User: The target is a DUF448 domain-containing protein from bacteria, possibly one domain of a longer chain. The binder is a 76-residue minibinder. Here are the two sequences.
Target: MKRGHIPHRTCKACGRSAPKSELIRLVLRQGEPVEDGAQKALGRGVYCCAEAACRNRLLTNRKKLNRAFRLQG
Starting binder: SSAEFYARIAGIMNAVRRRLAAAKSKREAKRIFRDTARFLRSQPYDEYERDYVNDTIDTMEMMALDRIDEIKAANQ

Co-folded model of the target and the binder:
């Protein structure tokens, strides 16, 4: 195990940093966000905390979701 | 060390969060993001650190855009 380097991402719902393994990776499929459980799906990935509050906040806020996936810019 | 790297980046993110919350204009929010991103990009990183820094810059841009929306809404 690589003790000196732990891959991290930031939650796009709350901005908190966490190891990738503690976050849910979302990808777009036919324009809709779906969970990528293996974290191997092709395309842009958006990460969020596993807690329902973060996941639901991101998934139910269309503006924030579109911004995270760069659909408006 | 890795712990020190992540703590340093977390500190920068916390400072950006505070500065954006205090920003009173779109121009100021954009400047905060641009200056911080420039600083972060100017530092040396290994492959894994650069990957995380790039993710952090992406999140900071989103935070700045969200703050700009808040400012615009307050002016409506």
């Amino acid at each position: 195990m690589k003790r000196g380097h732990i891959p991290h991402r930031t939650c796009k719902a709350c901005g908190r940093s966490a190891p990738k393994s503690e976050l849910i990776r979302l990808v777009l499929r036919q324009g809709e966000p779906v969970e990528d459980g293996a974290q191997k799906a092709l395309g842009r990935g958006v990460y969020c905390c596993a807690e329902a509050a973060c996941r639901n906040r991101l998934l139910t806020n269309r503006k924030k979701l579109n911004r995270a996936f760069r659909l408006q810019g | 060390s890795s712990a020190e790297f992540y703590a340093r980046i977390a500190g920068i993110m916390n400072a950006v969060r505070r500065r954006l919350a205090a920003a009173k204009s779109k121009r100021e929010a954009k400047r905060i993001f641009r200056d911080t991103a420039r600083f972060l990009r100017s530092q040396p990183y290994d492959e894994y650190e650069r990957d995380y820094v790039n993710d952090t810059i992406d999140t900071m841009e989103m935070m700045a855009l969200d703050r700009i929306d808040e400012i615009k809404a307050a002016n409506q």
Where on the target does the binder sit?

Model: Mostly on a positively charged face. The target offers H5 in a loop, H8, R9, T10 and S17 in strands, K12, R44 and R70 in loops, and K63, K64, R67 and A68 in a helix. The binder meets them with helix 1, through Y6, and above all with helix 3. There Y48 and Y52 lie against H5 and the H8–T10 strand, T59 touches T10 and K12, and M62 and L65 cover the target's helix. D51, D55, D58, E61, D66 and D69 form salt bridges with its lysines and arginines. All structures and binding outcomes discussed here are computational predictions, not experimental measurements.

User: Start at the beginning of helix 1. Binder S2 only grazes the target's G4 and H5. What does S2A do?

Model: The calculation sees almost no difference, so the working design stays as it is. S2 has little contact to lose, and A2 makes no lasting contact of its own. A small side chain of either kind probably just falls short of the target here.

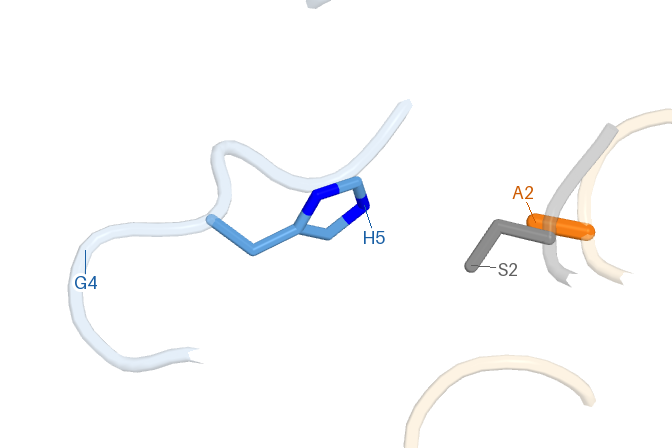
Close-up of S2A, with the old side chain in gray, the new one in orange and target residues G4 and H5 in blue. Throughout, dashed lines are the polar contacts of just the one model drawn; the discussion ignores those that don't recur across predictions.

User: The next mutant combines D35E in helix 2 with M62D and L65D in helix 3. D35 has no steady contact, M62 lies against target K12, K64, R67 and A68, and L65 lies against R67. How does it do?

Model: It is predicted to bind far worse, and the working design is kept. The model can't place this mutant reliably, so no new contacts can be read. Trading two nonpolar side chains for short charged ones probably gives up packing, even beside basic residues, but the three changes aren't separated.

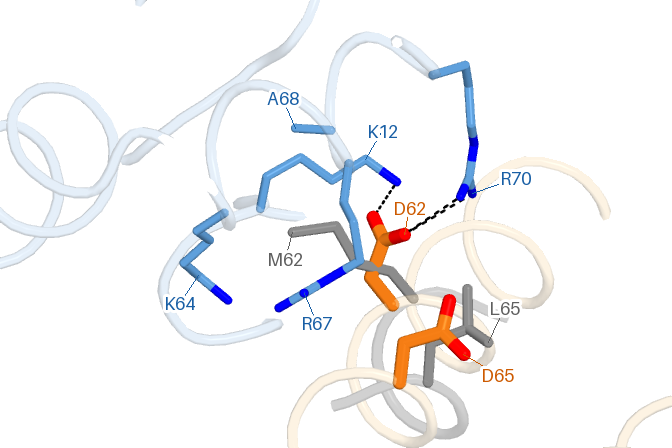
Close-up of M62D and L65D near target residues K12, K64, R67, A68 and R70.

User: Back to position 2, with a large aromatic this time: S2Y?

Model: Predicted affinity rises, and S2Y joins the working design. Where S2 only grazed the target, Y2 lies against K2 and H5. Y6 also gains a hydrogen bond from its side chain to the backbone of H8, and Y48 now touches K2. The likely reason is size: a tyrosine reaches a surface that serine doesn't.

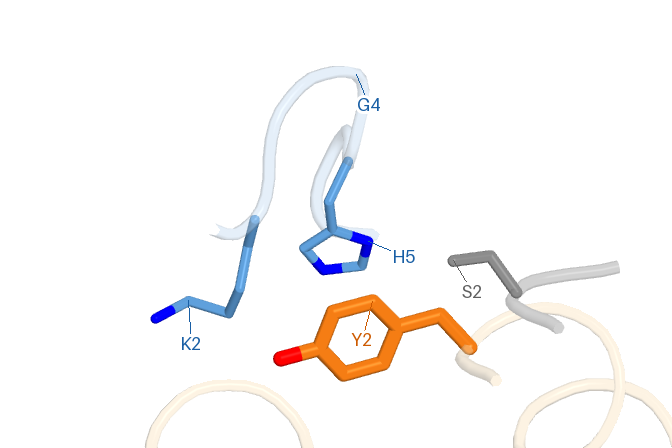
Close-up of S2Y beside target residues K2, G4 and H5.

User: Now four changes at once: D46E in a loop, and D55N, T59F and D69E in helix 3. D55 bonds with T10 and its backbone and pairs with K12, T59 touches T10 and K12, and D69 pairs with K63 and R67. What happens?

Model: This mutant is strongly disfavored by the calculation and is dropped. Its pose is too uncertain to show what the new side chains do. One plausible cost is D55N, since asparagine carries no charge to pair with K12. Still, nothing here isolates that change from the other three.

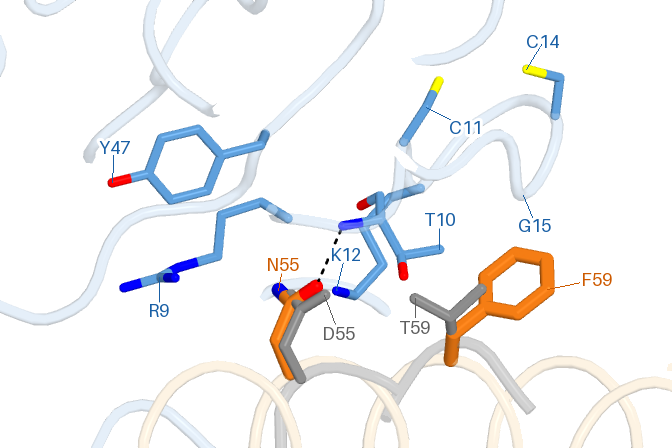
Close-up of D55N and T59F near target residues R9, T10, C11, K12, C14, G15 and Y47.

User: What if M62 becomes a flat aromatic, M62F?

Model: M62F is expected to reduce affinity, so methionine stays. F62 keeps the contacts with K12, K64, R67 and A68 and even adds L58. The losses come elsewhere: Y6 no longer bonds to the backbone of H8, Y48 leaves K2, and D55 loses its salt bridge with K12. Perhaps the bulkier, stiffer ring shifts the binder slightly.

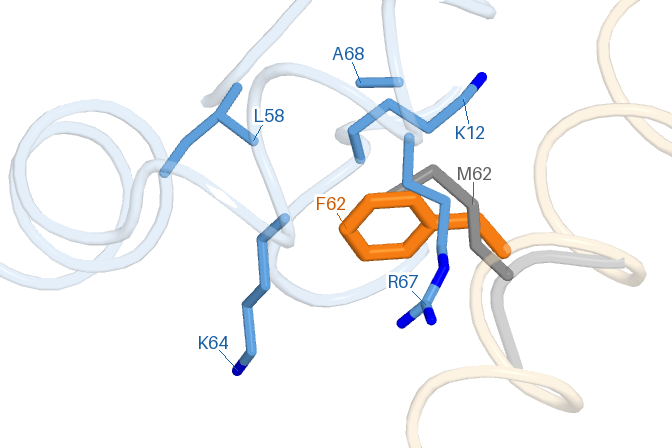
Close-up of M62F with target residues K12, L58, K64, R67 and A68.

User: D51, in helix 3, sits near the target's R9, though in the working design it hardly makes contact. What does D51R do?

Model: It brings a large predicted loss, and D51 is kept. R51 finds no steady partner. Y48 also loses K2, while D55 loses its packing on R9 and its bond to the backbone of T10. A positive charge facing R9 on an already basic surface is probably repelled.

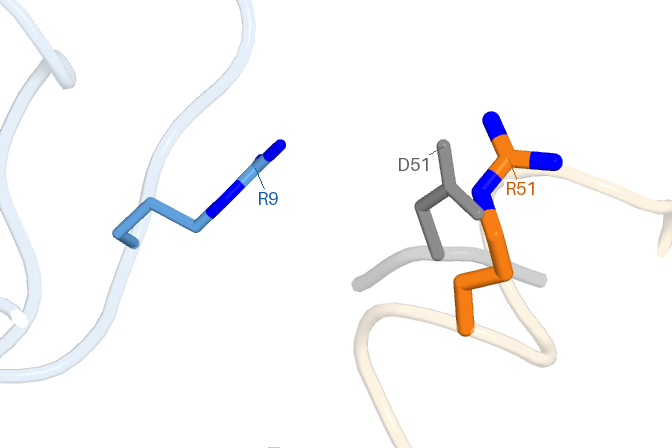
Close-up of D51R near target residue R9.

User: The next mutant carries Y2H and Y6N in helix 1, plus L65Q and D66Q in helix 3. Y2 and Y6 cover H5 with K2 and H8, L65 covers R67, and D66 pairs with K64 and R67. The result?

Model: It is predicted to bind much worse, and none of the four changes is carried forward. No trustworthy pose comes out, so the new contacts are unknown. Y6N removes an aromatic ring and D66Q removes a negative charge, either of which could hurt, but the blame can't be divided.

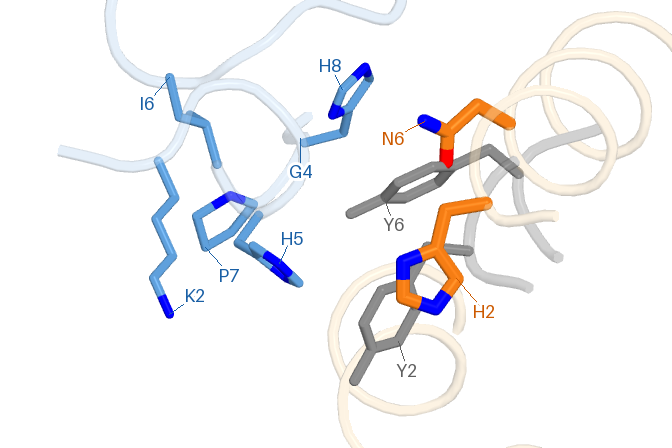
Close-up of Y2H and Y6N near target residues K2, G4, H5, I6, P7 and H8.

User: Does position 2 need an aromatic, or just something large and greasy? Try Y2L.

Model: The calculation disfavors Y2L, and Y2 stays. L2 still touches H5 but no longer K2. Y6 loses its packing on H5 and its bond to the backbone of H8, and Y48 lets go of K2. The aromatic ring seems to suit this histidine and lysine better than leucine does.

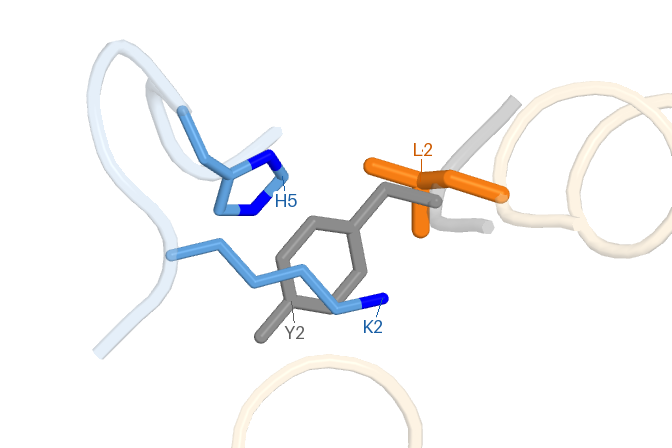
Close-up of Y2L beside target residues K2 and H5.

User: Then M62 again, with an aromatic that also carries a hydroxyl: M62Y?

Model: Predicted affinity falls, and M62 remains. Y62 touches the same four residues as methionine, and D58 gains a salt bridge with K12. Against that, D55 loses its own bridge to K12, Y6 its bond to the backbone of H8, and Y48 its contact with K2. As with phenylalanine, a bulky ring seems to cost more around it than it earns.

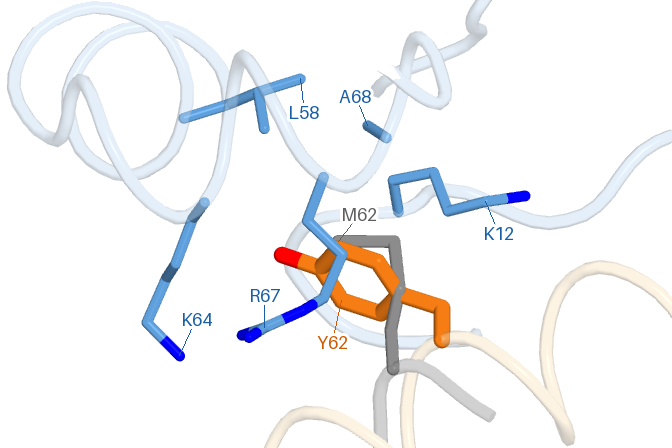
Close-up of M62Y with target residues K12, L58, K64, R67 and A68.

User: The surface is basic, so what about more acids? This mutant has Y2D, Y48D and T59D, replacing two tyrosines that cover K2 and H5 and a threonine that touches T10 and K12.

Model: A large predicted loss follows, and the working design is unchanged. The pose is unreliable, so any new salt bridges can't be confirmed. Extra negative charge evidently doesn't make up for what the three changes remove together, which probably includes the aromatic cover over H5.

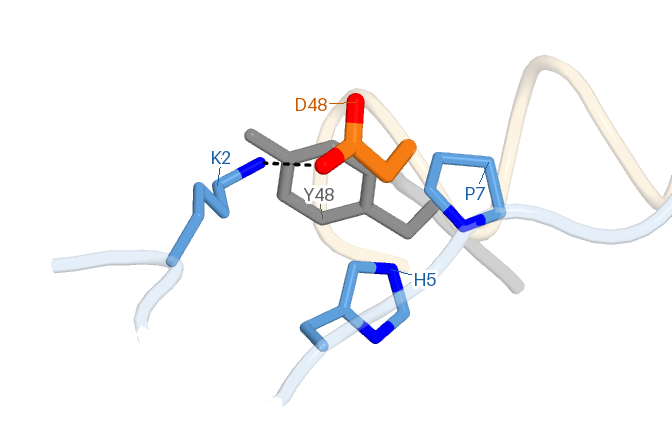
Close-up of Y48D near target residues K2, H5 and P7.

User: Next, Y2S and M13L in helix 1 with M62I in helix 3. M13 has no steady contact in the working design. Where does that land?

Model: Roughly level with the working design in the predictions, so the working design stays. S2 keeps none of Y2's contacts, Y6 loses two of its own, Y52 leaves T10, and I62 no longer touches K64. In return, L13 reaches T10 and G15, and R17 bonds to the backbone of C14. Gains and losses may simply offset each other.

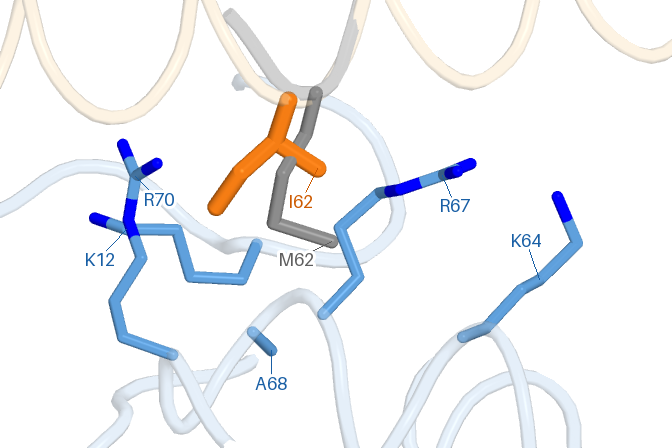
Close-up of M62I near target residues K12, K64, R67, A68 and R70.

User: Y6 lies against H5 and H8 and bonds to the backbone of H8. How does Y6L compare?

Model: Y6L is predicted to bind worse, so tyrosine is kept. L6 still covers H8 but gives up H5 and the hydrogen bond. Y2 gains a bond to the backbone of I6, which doesn't appear to compensate. Leucine has neither the ring nor the hydroxyl, and one or both probably matter.

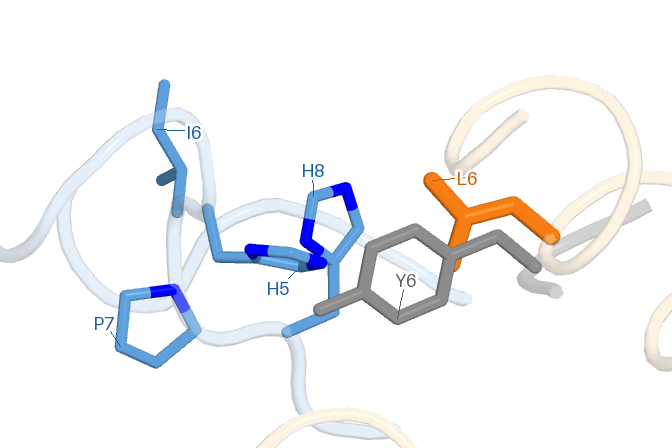
Close-up of Y6L beside target residues H5, I6, P7 and H8.

User: Now remove hydroxyls but keep the rings: Y6F and Y52F, together with T59L. Y52 lies on H8, R9 and T10 and bonds to S17.

Model: This trio is favored by the calculation and becomes the working design. F6 keeps H8 but loses H5 and the backbone bond. F52 covers the same strand and packs on S17 instead of bonding to it. L59 swaps hydrogen bonds for packing on T10, K12 and G15. Y48 leaves K2 but picks up I6 and a bond to H8. The larger nonpolar L59 may help, though the trio isn't split.

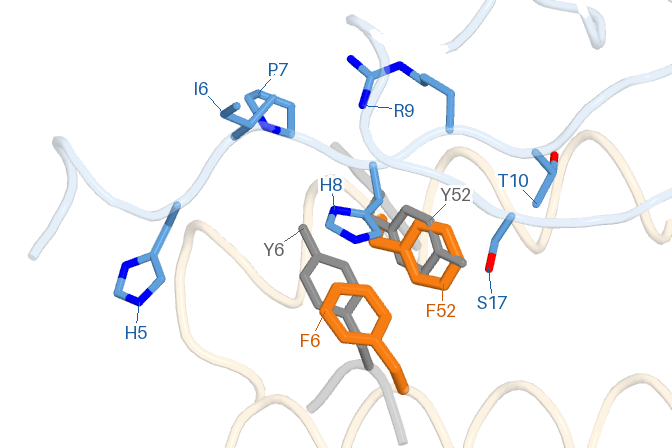
Close-up of Y6F and Y52F near target residues H5, I6, P7, H8, R9, T10 and S17.

User: From there, D55G, L59Q and D66E, all in helix 3?

Model: The mutant is predicted to bind far worse and is set aside. The model offers no dependable pose. D55G strips away a side chain that touches R9, bonds with T10 and pairs with K12, so it is a likely contributor. L59Q also swaps a nonpolar side chain for a polar one, and the shares can't be told apart.

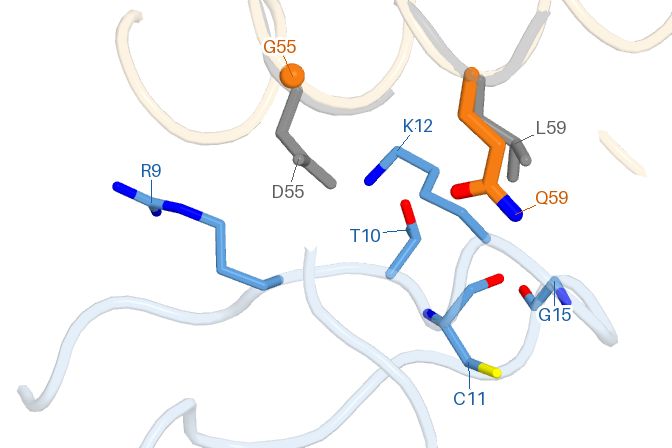
Close-up of D55G and L59Q, laid onto the earlier design's pose, with target residues R9, T10, C11, K12 and G15.

User: And F52G, E61V and D69Q? F52 covers H8, R9, T10 and S17, E61 now lies against L71, and D69 pairs with K63 and R67.

Model: Affinity is expected to drop sharply, and the working design stands. The new pose can't be trusted. F52G leaves no side chain to cover the strand, and D69Q removes a charge that pairs with two basic residues. Both are plausible costs, but neither is tested alone.

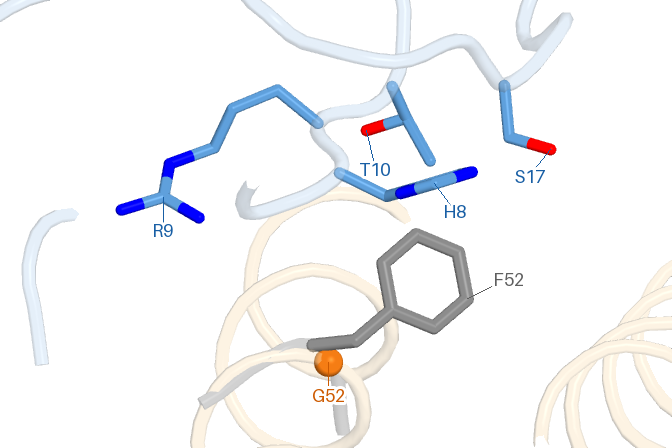
Close-up of F52G, laid onto the earlier design's pose, with target residues H8, R9, T10 and S17.

User: The next mutant restores two tyrosines, F6Y and F52Y, and adds I12V in helix 1 and D66E in helix 3. What does it do?

Model: It is expected to enhance affinity, and all four changes are carried forward. Y6 regains H5 and the bond to the backbone of H8, and adds a bond to H5 itself. Y52 bonds to S17 again. E66 keeps K64 but not R67, V12 touches nothing steadily, and Y48 trades I6 for P7. The restored hydroxyls probably help, though the credit is shared.

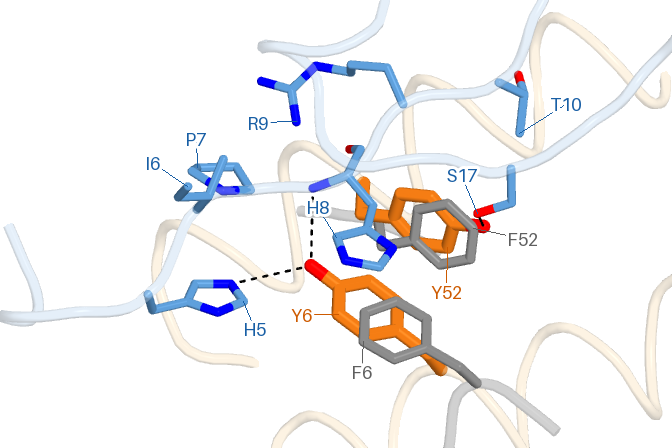
Close-up of F6Y and F52Y near target residues H5, I6, P7, H8, R9, T10 and S17.

User: So which design ends up best?

Model: That last mutant, which is predicted to bind far better than the starting design. It differs by S2Y, I12V, T59L and D66E.
Final binder: SYAEFYARIAGVMNAVRRRLAAAKSKREAKRIFRDTARFLRSQPYDEYERDYVNDTIDLMEMMALERIDEIKAANQ

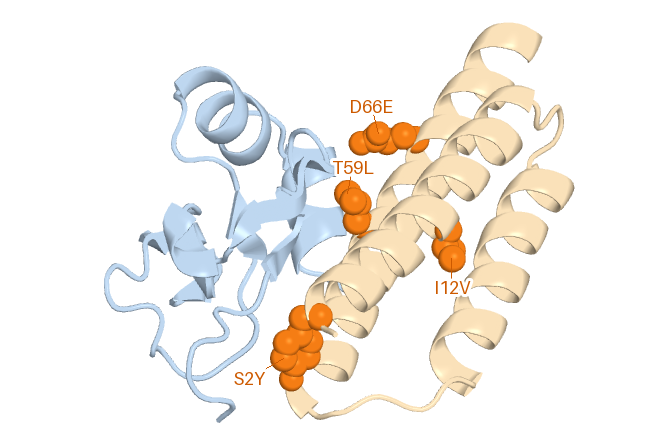
The whole final complex, with the target in pale blue, the binder in pale orange and the side chains that differ from the start as orange spheres.

User: What does this target want from a binder?

Model: The predictions favor aromatics over the histidines. Tyrosine at 2 beats serine and leucine in single changes, though a mutant with serine there and two other changes comes out level. Tyrosine at 6 beats leucine. Position 52 does well with tyrosine or phenylalanine, always alongside other changes. Y48 covers H5 in the final design, and its only replacement, aspartate, fails in a group.

Next comes a compact nonpolar patch. Methionine suits 62 better than phenylalanine or tyrosine, while isoleucine appears only in that level mutant. Leucine at 59 arrives with a favored group, whereas phenylalanine, glutamine and aspartate there all belong to failing ones. L65 covers R67, and its polar replacements fail in company too.

Around these, acids answer the basic residues: D55 for K12, D58 for R44 and R70, E61 for R70, E66 for K64, and D69 for K63 and R67. D58 is never varied, and the others are tested only in groups. At 66, glutamate appears in both a failing and a favored mutant, so it is at least tolerated.

What to avoid is clearest at 51, where arginine alone is strongly disfavored. Beyond that, the predictions speak against bulky rings at 62 and, less certainly, against trading the aromatic or nonpolar contacts for more acids.